# Reading a minibinder interface on the flavodoxin WrbA

The surface covered by this binder consists of one exposed helix, the loop and strand that follow it, and a neighbouring loop from near the end of the chain. It belongs to the multimeric flavodoxin WrbA from Flavobacteriaceae, and the binder is a helical miniprotein of 82 residues. All structures and outcomes described here are model predictions, and none comes from an experiment.

Target sequence: MGNQEIENKKVIIVGSSRNNGNTTMIVDAIASQYDFDVVNLNNYQISYYDYESKNKEDDFLPLIKSIIEKYDTLVFATPVYWYSMSGVMKVFFDRLSDLIRIEKETGRLFRGKKVAVLSNSHDNEIDFDFYIPFRKSAEYLGMEYLGDKHFNADQFATIDKIELAFI

Starting binder: SPGQELRDAEELAAFRMFFELFVESMKAKVEKFSEEDRQKVNAAKDRAAAYFETGTDLQEGEALFQEHLNLIAAANERLRAQ

The two are predicted to dock like this:
Amino acid sequence: MGNQEIENKKVIIVGSSRNNGNTTMIVDAIASQYDFDVVNLNNYQISYYDYESKNKEDDFLPLIKSIIEKYDTLVFATPVYWYSMSGVMKVFFDRLSDLIRIEKETGRLFRGKKVAVLSNSHDNEIDFDFYIPFRKSAEYLGMEYLGDKHFNADQFATIDKIELAFI
Amino acid sequence: SPGQELRDAEELAAFRMFFELFVESMKAKVEKFSEEDRQKVNAAKDRAAAYFETGTDLQEGEALFQEHLNLIAAANERLRAQ
Repeated sequence: MGNQEIENKKVIIVGSSRNNGNTTMIVDAIASQYDFDVVNLNNYQISYYDYESKNKEDDFLPLIKSIIEKYDTLVFATPVYWYSMSGVMKVFFDRLSDLIRIEKETGRLFRGKKVAVLSNSHDNEIDFDFYIPFRKSAEYLGMEYLGDKHFNADQFATIDKIELAFI
Repeated sequence: SPGQELRDAEELAAFRMFFELFVESMKAKVEKFSEEDRQKVNAAKDRAAAYFETGTDLQEGEALFQEHLNLIAAANERLRAQ
């Protein structure tokens, strides 16, 4: 556990389908340019939230504890599906309820961390309302919402201006 | 169909532009890699660049660029461990 002069460690948490190669490559390129680690939620066994915590032994708790210990800036990257985040991302967010109900000390460790959102679709723009769930969740967890950016994954030329000034 | 082939060529040309900008943005960092990693990364870069000169299959271009990205990610991890 090295203590570095700058403790700003950053991760992009990707909740996209496997079938969009351009989106995945764009996220990987951003991560290489700006020194983000990448966590793809599709690589983990994370099931739906369960009121009886019958799935507490799946990958969610080890993964979220590792993210909390290692990173102070979290970037959520998701396609827009039916005006909302992906199903994979939604399940991840629903499982945060475990950190409120059965792992409260872990949940408190979000306080003071930073969050941003990257969204993508076939459109150049997205309604502001798309980001409200992310912003309100961040506020509830005591995180600082840095901002959001949308890009059109089908138009690589417009992506050459990817600027993450808020990170 | 000729319409589809034109759309694929336009998309491949845009993809090539993104690839070239990415390569330029990474030049300074690649120079800090080990000799072994520089060789692997540059070889993958050269394969992708060569394909973009004459290739027509978008999926092959994507695969070559992804190989390049994977090697950069591995080299970045080793550089951070120094």

At the start, binder helix 1 lays F15, F18 and F22 across target M25, A29, S32, Q33, F156 and I159, while its K29 pairs with target D35. From helix 3, binder E62, F65, Q66 and L69 gather around target M25, and binder R80 pairs with target D37.

Each step makes one or more swaps in the parent sequence, meaning the best binder so far, and is compared with it. Swaps carry forward only when the step improves on that parent.

## Step 1: F15M, S25N and L69V

Together, F15M, S25N and L69V are predicted to be damaging. In the parent, binder F15 rests against target M25 and F156, binder S25 hydrogen-bonds to target Q33, and binder L69 covers target M25, D28 and A29. The variant cannot be placed reliably on the target. Losing an aromatic ring and shortening the leucine may leave gaps, but no single swap can be blamed.

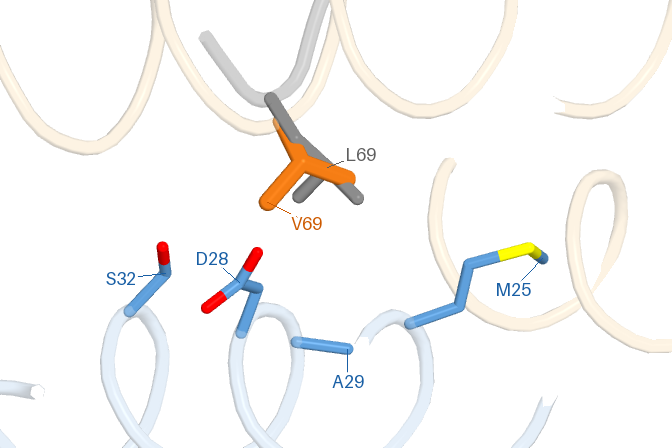
Binder swap L69V, with the old side chain in gray, the new one in orange, and target M25, D28, A29 and S32 in blue. Throughout, dashed lines are the polar contacts of just the one model drawn; a bond that most other predictions lack is treated as absent in the text.

## Step 2: E11L, F18Y and L69Y

The combination of E11L, F18Y and L69Y is also predicted to be damaging. Binder E11 has no consistent partner in the parent, whereas binder F18 sits among target A29, F156 and I159. No dependable binding arrangement emerges for the variant. A hydroxyl may be unwelcome in that nonpolar patch, or a ring at binder position 69 may crowd the target helix.

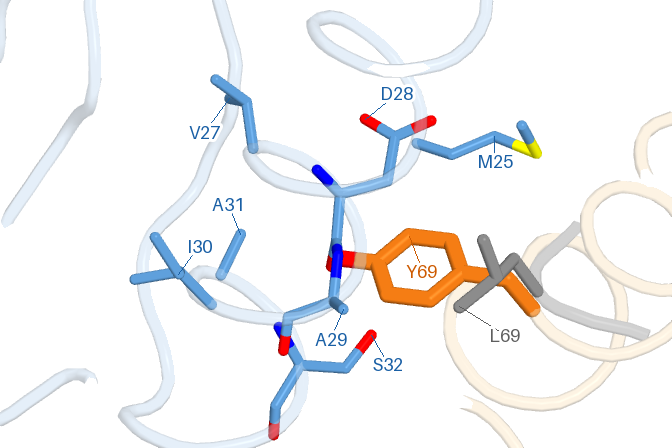
L69Y overlaid on the parent's pose, beside target M25, D28, A29 and S32.

## Step 3: N76R

The single swap N76R is predicted to be strongly advantageous. The binder's asparagine only grazes target S32. Arginine lies against that serine and hydrogen-bonds to the backbone of target A31 and F36, while binder K29 gains a bond to the backbone of target Q33. Reach is the likely explanation: a longer side chain can deliver hydrogen-bond donors to carbonyls near the end of the target helix. R76 joins the parent sequence.

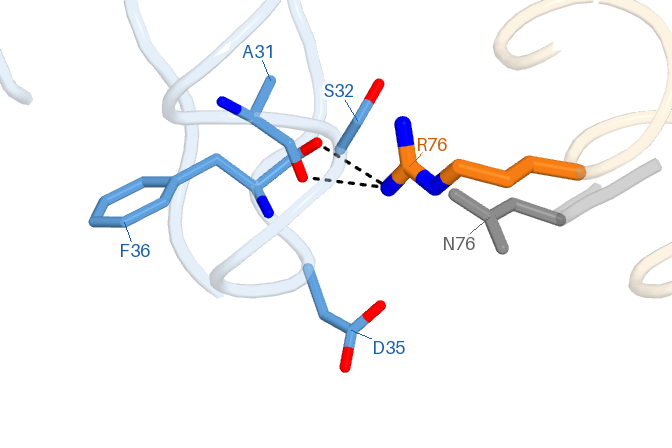
N76R with target A31, S32, D35 and F36.

## Step 4: L69N

For L69N, the predicted effect is severely damaging. The binder's leucine covers target M25, D28 and A29, and with asparagine the binder has no trustworthy placement. Since the two side chains are similar in size, this isolated swap suggests that the position needs nonpolar character. Burying an amide is costly unless it finds hydrogen-bond partners.

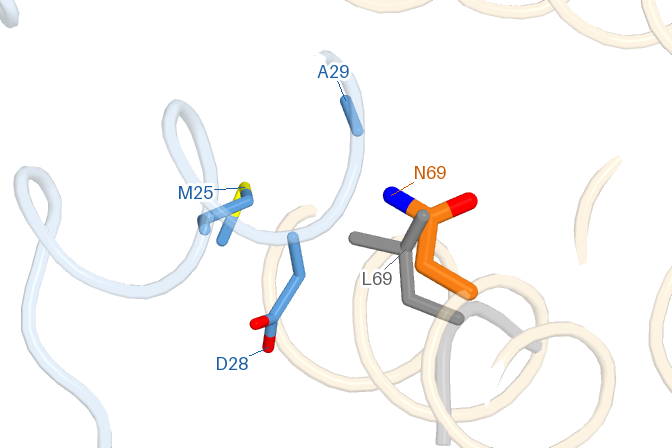
L69N overlaid on the parent's pose, with target M25, D28 and A29.

## Step 5: F18M and Q66Y

Pairing F18M with Q66Y is predicted to be highly damaging. In the parent, binder F18 bridges target A29 and the loop bearing F156 and I159, and binder Q66 hydrogen-bonds to target D28. The variant's position is too uncertain to read new contacts. Flexible methionine may replace the ring poorly, and tyrosine may not fit where glutamine does, but their effects cannot be separated.

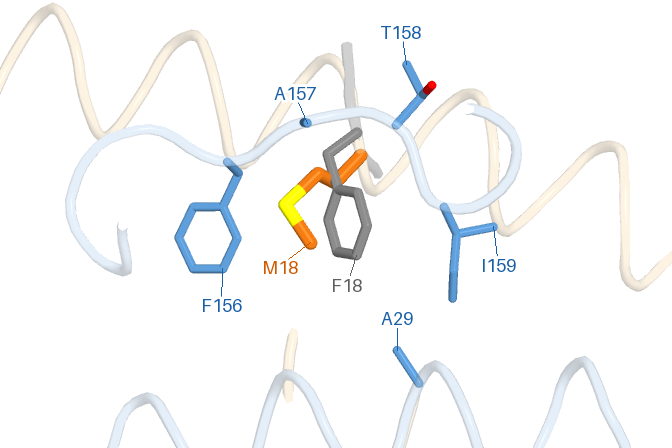
F18M overlaid on the parent's pose, near target A29 and F156 through I159.

## Step 6: A14S and E62K

Made together, A14S and E62K are predicted to be advantageous. Binder A14 hardly reaches target F156, whereas serine hydrogen-bonds to its backbone. Binder K62 keeps the glutamate's contact with target M25 and adds a hydrogen bond to target N22. Either new bond could account for the gain. Meanwhile, binder K29 trades its bonds to the backbone of target S32 and Q33 for packing against Q33. Both swaps carry forward.

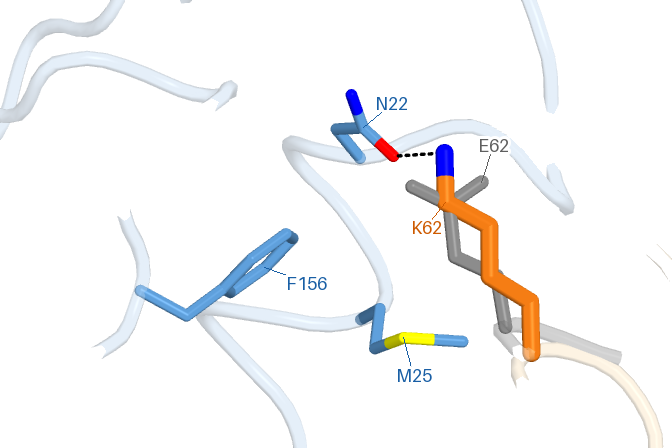
E62K with target N22, M25 and F156.

## Step 7: F65V

F65V is predicted to be damaging. Both the old and new binder side chains touch target M25, but the smaller valine probably covers less of it. Binder K29 recovers its bonds to the backbone of target S32 and Q33 in place of packing, without rescuing the variant. Keeping a contact need not mean keeping its quality.

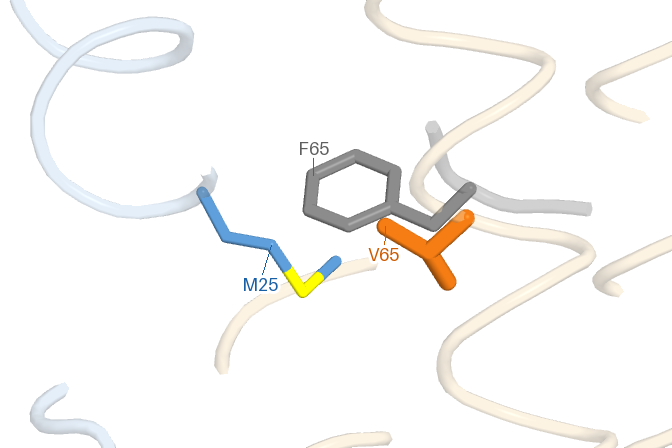
F65V beside target M25.

## Step 8: K29Y

A severely damaging effect is predicted for K29Y. Binder K29 leans on target Q33 and forms a salt bridge with target D35, while tyrosine merely skims target S32 and D35. Lysine seems suited here because it offers both a flexible stem for packing and a positive tip for the carboxylate.

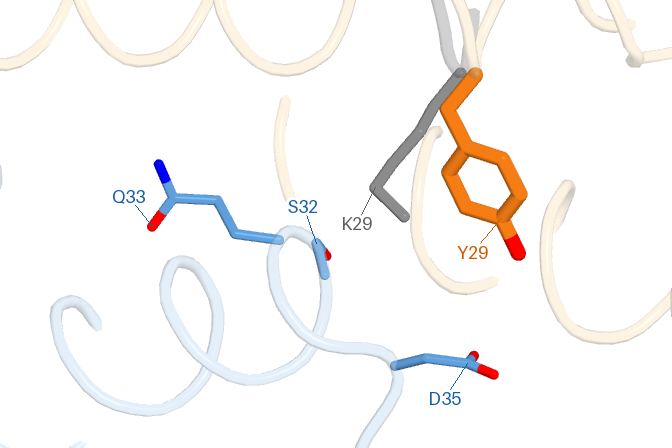
K29Y with target S32, Q33 and D35.

## Step 9: Q66M

On its own, Q66M is predicted to be damaging. Methionine preserves the binder's contact with target M25 but loses the glutamine's hydrogen bond to target D28. The side chains are of similar length, so the missing amide is the likely cause. This position borders both nonpolar and charged surface, and glutamine can serve both.

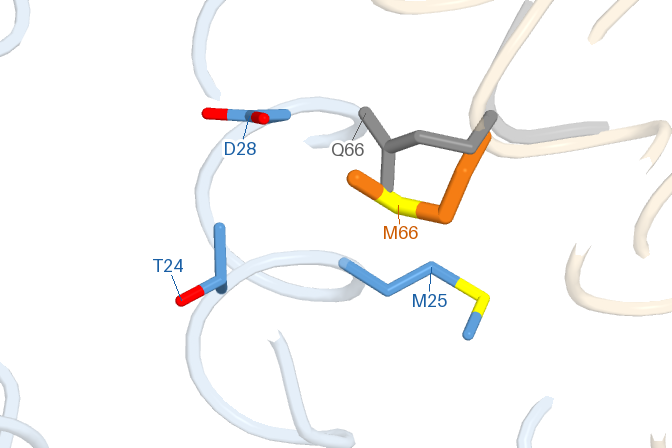
Q66M with target T24, M25 and D28.

## Step 10: F22N

The prediction for F22N is that it is highly damaging. Binder F22 spreads over target A29, S32 and Q33, and without it no reliable complex emerges. Small residues such as alanine and serine leave a shallow space on a helix, which a broad ring presumably fills far better than a short polar amide.

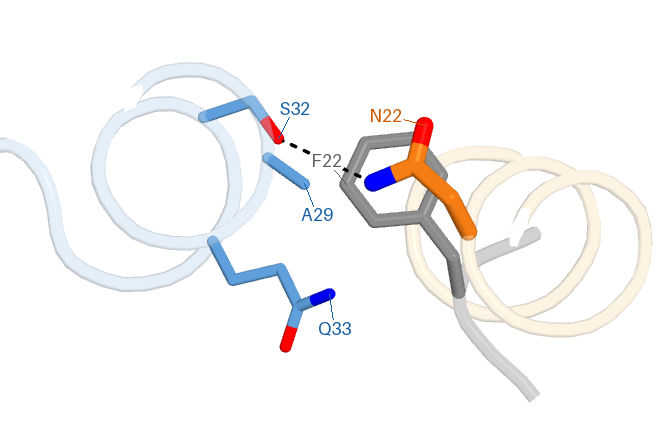
Binder swap F22N against target A29, S32 and Q33.

## Step 11: L21Y

L21Y is predicted to be advantageous. In the current parent, binder L21 only brushes target A157, whereas tyrosine settles against target T158. Nearby contacts shift too: binder E11 meets target F156, binder S14 bonds to the backbone of target Q155, and binder F18 exchanges target I159 for I26. The gain may reflect this wider reseating as well as the ring itself. Y21 enters the parent sequence.

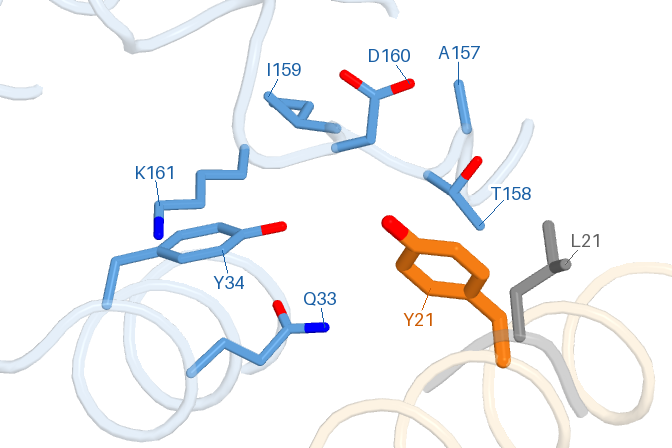
L21Y near target Q33, Y34 and A157 through K161.

## Step 12: S14Y, Y21N and L69I

As a set, S14Y, Y21N and L69I are predicted to be advantageous. Binder position 14 now lies against target Q155 instead of bonding to its backbone. Binder N21 retains the contact with target T158 and adds a hydrogen bond to the backbone of target A157. Binder I69 stays nonpolar, touching target M25 and D28 where leucine touches D28 and A29.

Elsewhere, binder F15, F18 and S25 gain packing with target N22, A157 and Q33, respectively. Binder E11 and F15 lose touch with target F156, and binder R76 loses its bond to target F36. With so much moving, no swap earns individual credit. All three carry forward.

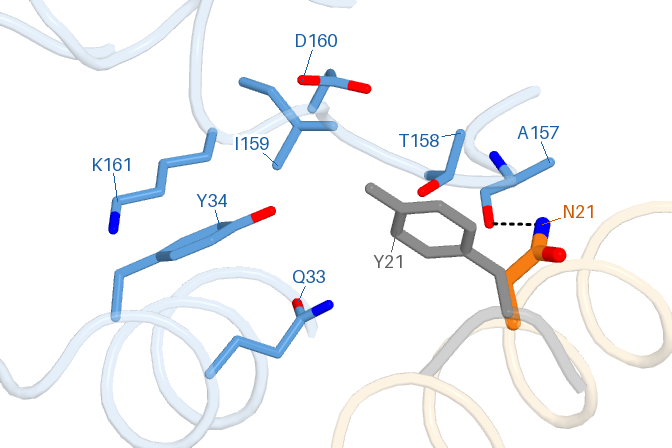
Y21N near target Q33, Y34 and A157 through K161.

## Step 13: Y14S and A73K

Combining Y14S with A73K is predicted to be severely damaging. Binder S14 keeps the contact with target Q155 and bonds to the backbone of target F156 and A157. Binder K73 forms a salt bridge with target D28, where alanine scarcely reaches target S32.

These local gains do not explain the outcome. The binder may be seated less well: its F15 and F18 exchange target N22, I26 and A157 for F156 and I159, and its E77 approaches the like-charged target D37.

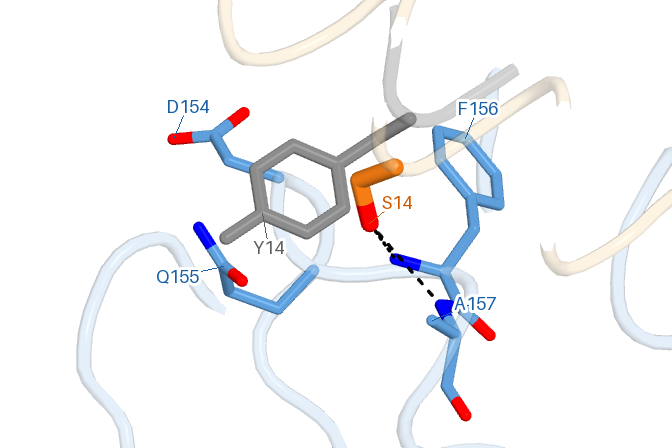
Y14S with target D154, Q155, F156 and A157.

## Step 14: Y14S, K32N and R80T

The trio Y14S, K32N and R80T is predicted to be damaging. Binder S14 bonds to the backbone of target D154 in place of tyrosine's packing against target Q155. Binder position 32 has no lasting contact before or after, and binder T80 gives up the salt bridge to target D37. Binder F15, S25 and I69 also lose some packing. The missing charge pair and missing ring are both plausible causes.

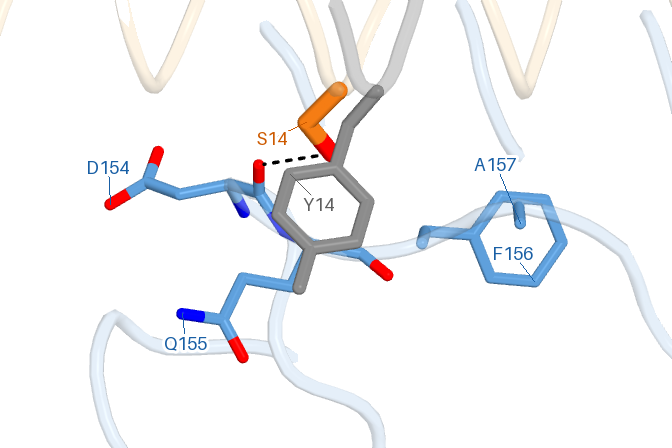
Y14S beside target residues D154 through A157.

## Step 15: A73S

A73S is predicted to be tolerated, with essentially no change. Either small binder side chain makes only glancing contact with target S32. Binder R76 regains its bond to the backbone of target F36 while binder Q66 loses its bond to target D28, changes that may offset each other. The parent sequence keeps A73.

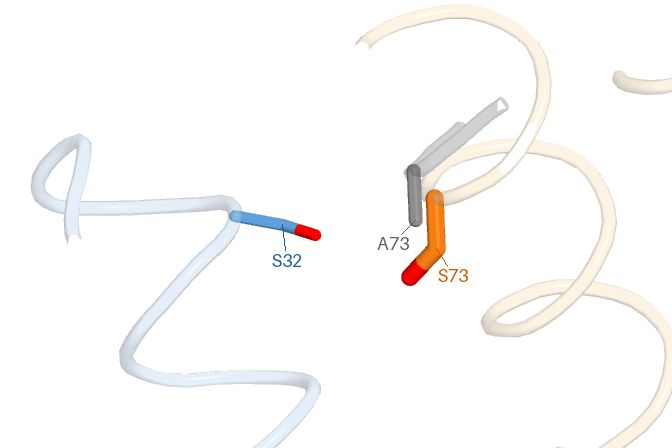
A73S beside target S32.

## The resulting design

The best design of the series comes from step 12 and is predicted to be far better than the start. It differs by A14Y, L21N, E62K, L69I and N76R.

Final binder: SPGQELRDAEELAYFRMFFENFVESMKAKVEKFSEEDRQKVNAAKDRAAAYFETGTDLQEGKALFQEHINLIAAARERLRAQ

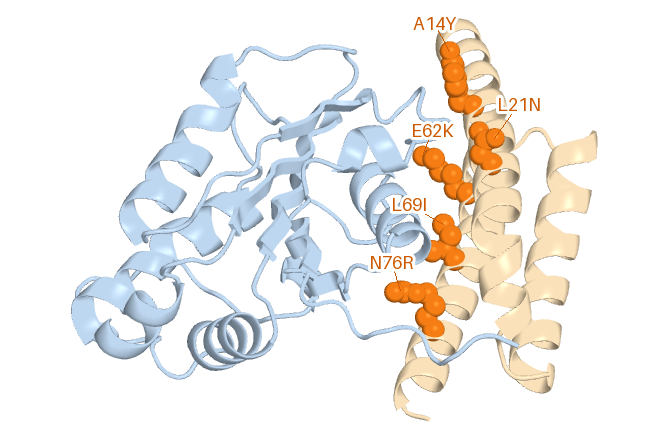
The whole final complex, with the target in pale blue, the binder in pale orange, and side chains that differ from the start as orange spheres.

## What this target wants from a binder

The predictions favor a nonpolar centre over target M25, A29 and F156, supplied by binder F15, F18, F22, F65 and leucine or isoleucine at 69. Single swaps support positions 22, 65 and 69, while the evidence for 15 and 18 comes from contacts and combined swaps.

Around that centre, they favor long polar side chains. Binder R76 gives the largest isolated gain, and in the final design it joins binder K29 in pairing with target D35. Binder Q66 supplies an amide for target D28. Binder R80 meets target D37 and binder K62 meets target N22, although neither is tested alone. Along the target loop from Q155 to T158, the preferred combination has binder Y14 and N21, though tyrosine also improves on leucine at 21.

The predictions argue against small polar residues at binder positions 22 and 69, shrinking 65, or removing the charge at 29 or the amide at 66. Position 73 accepts alanine or serine, whereas lysine appears only in a much poorer variant, so an added salt bridge should always be judged with the rest of the interface.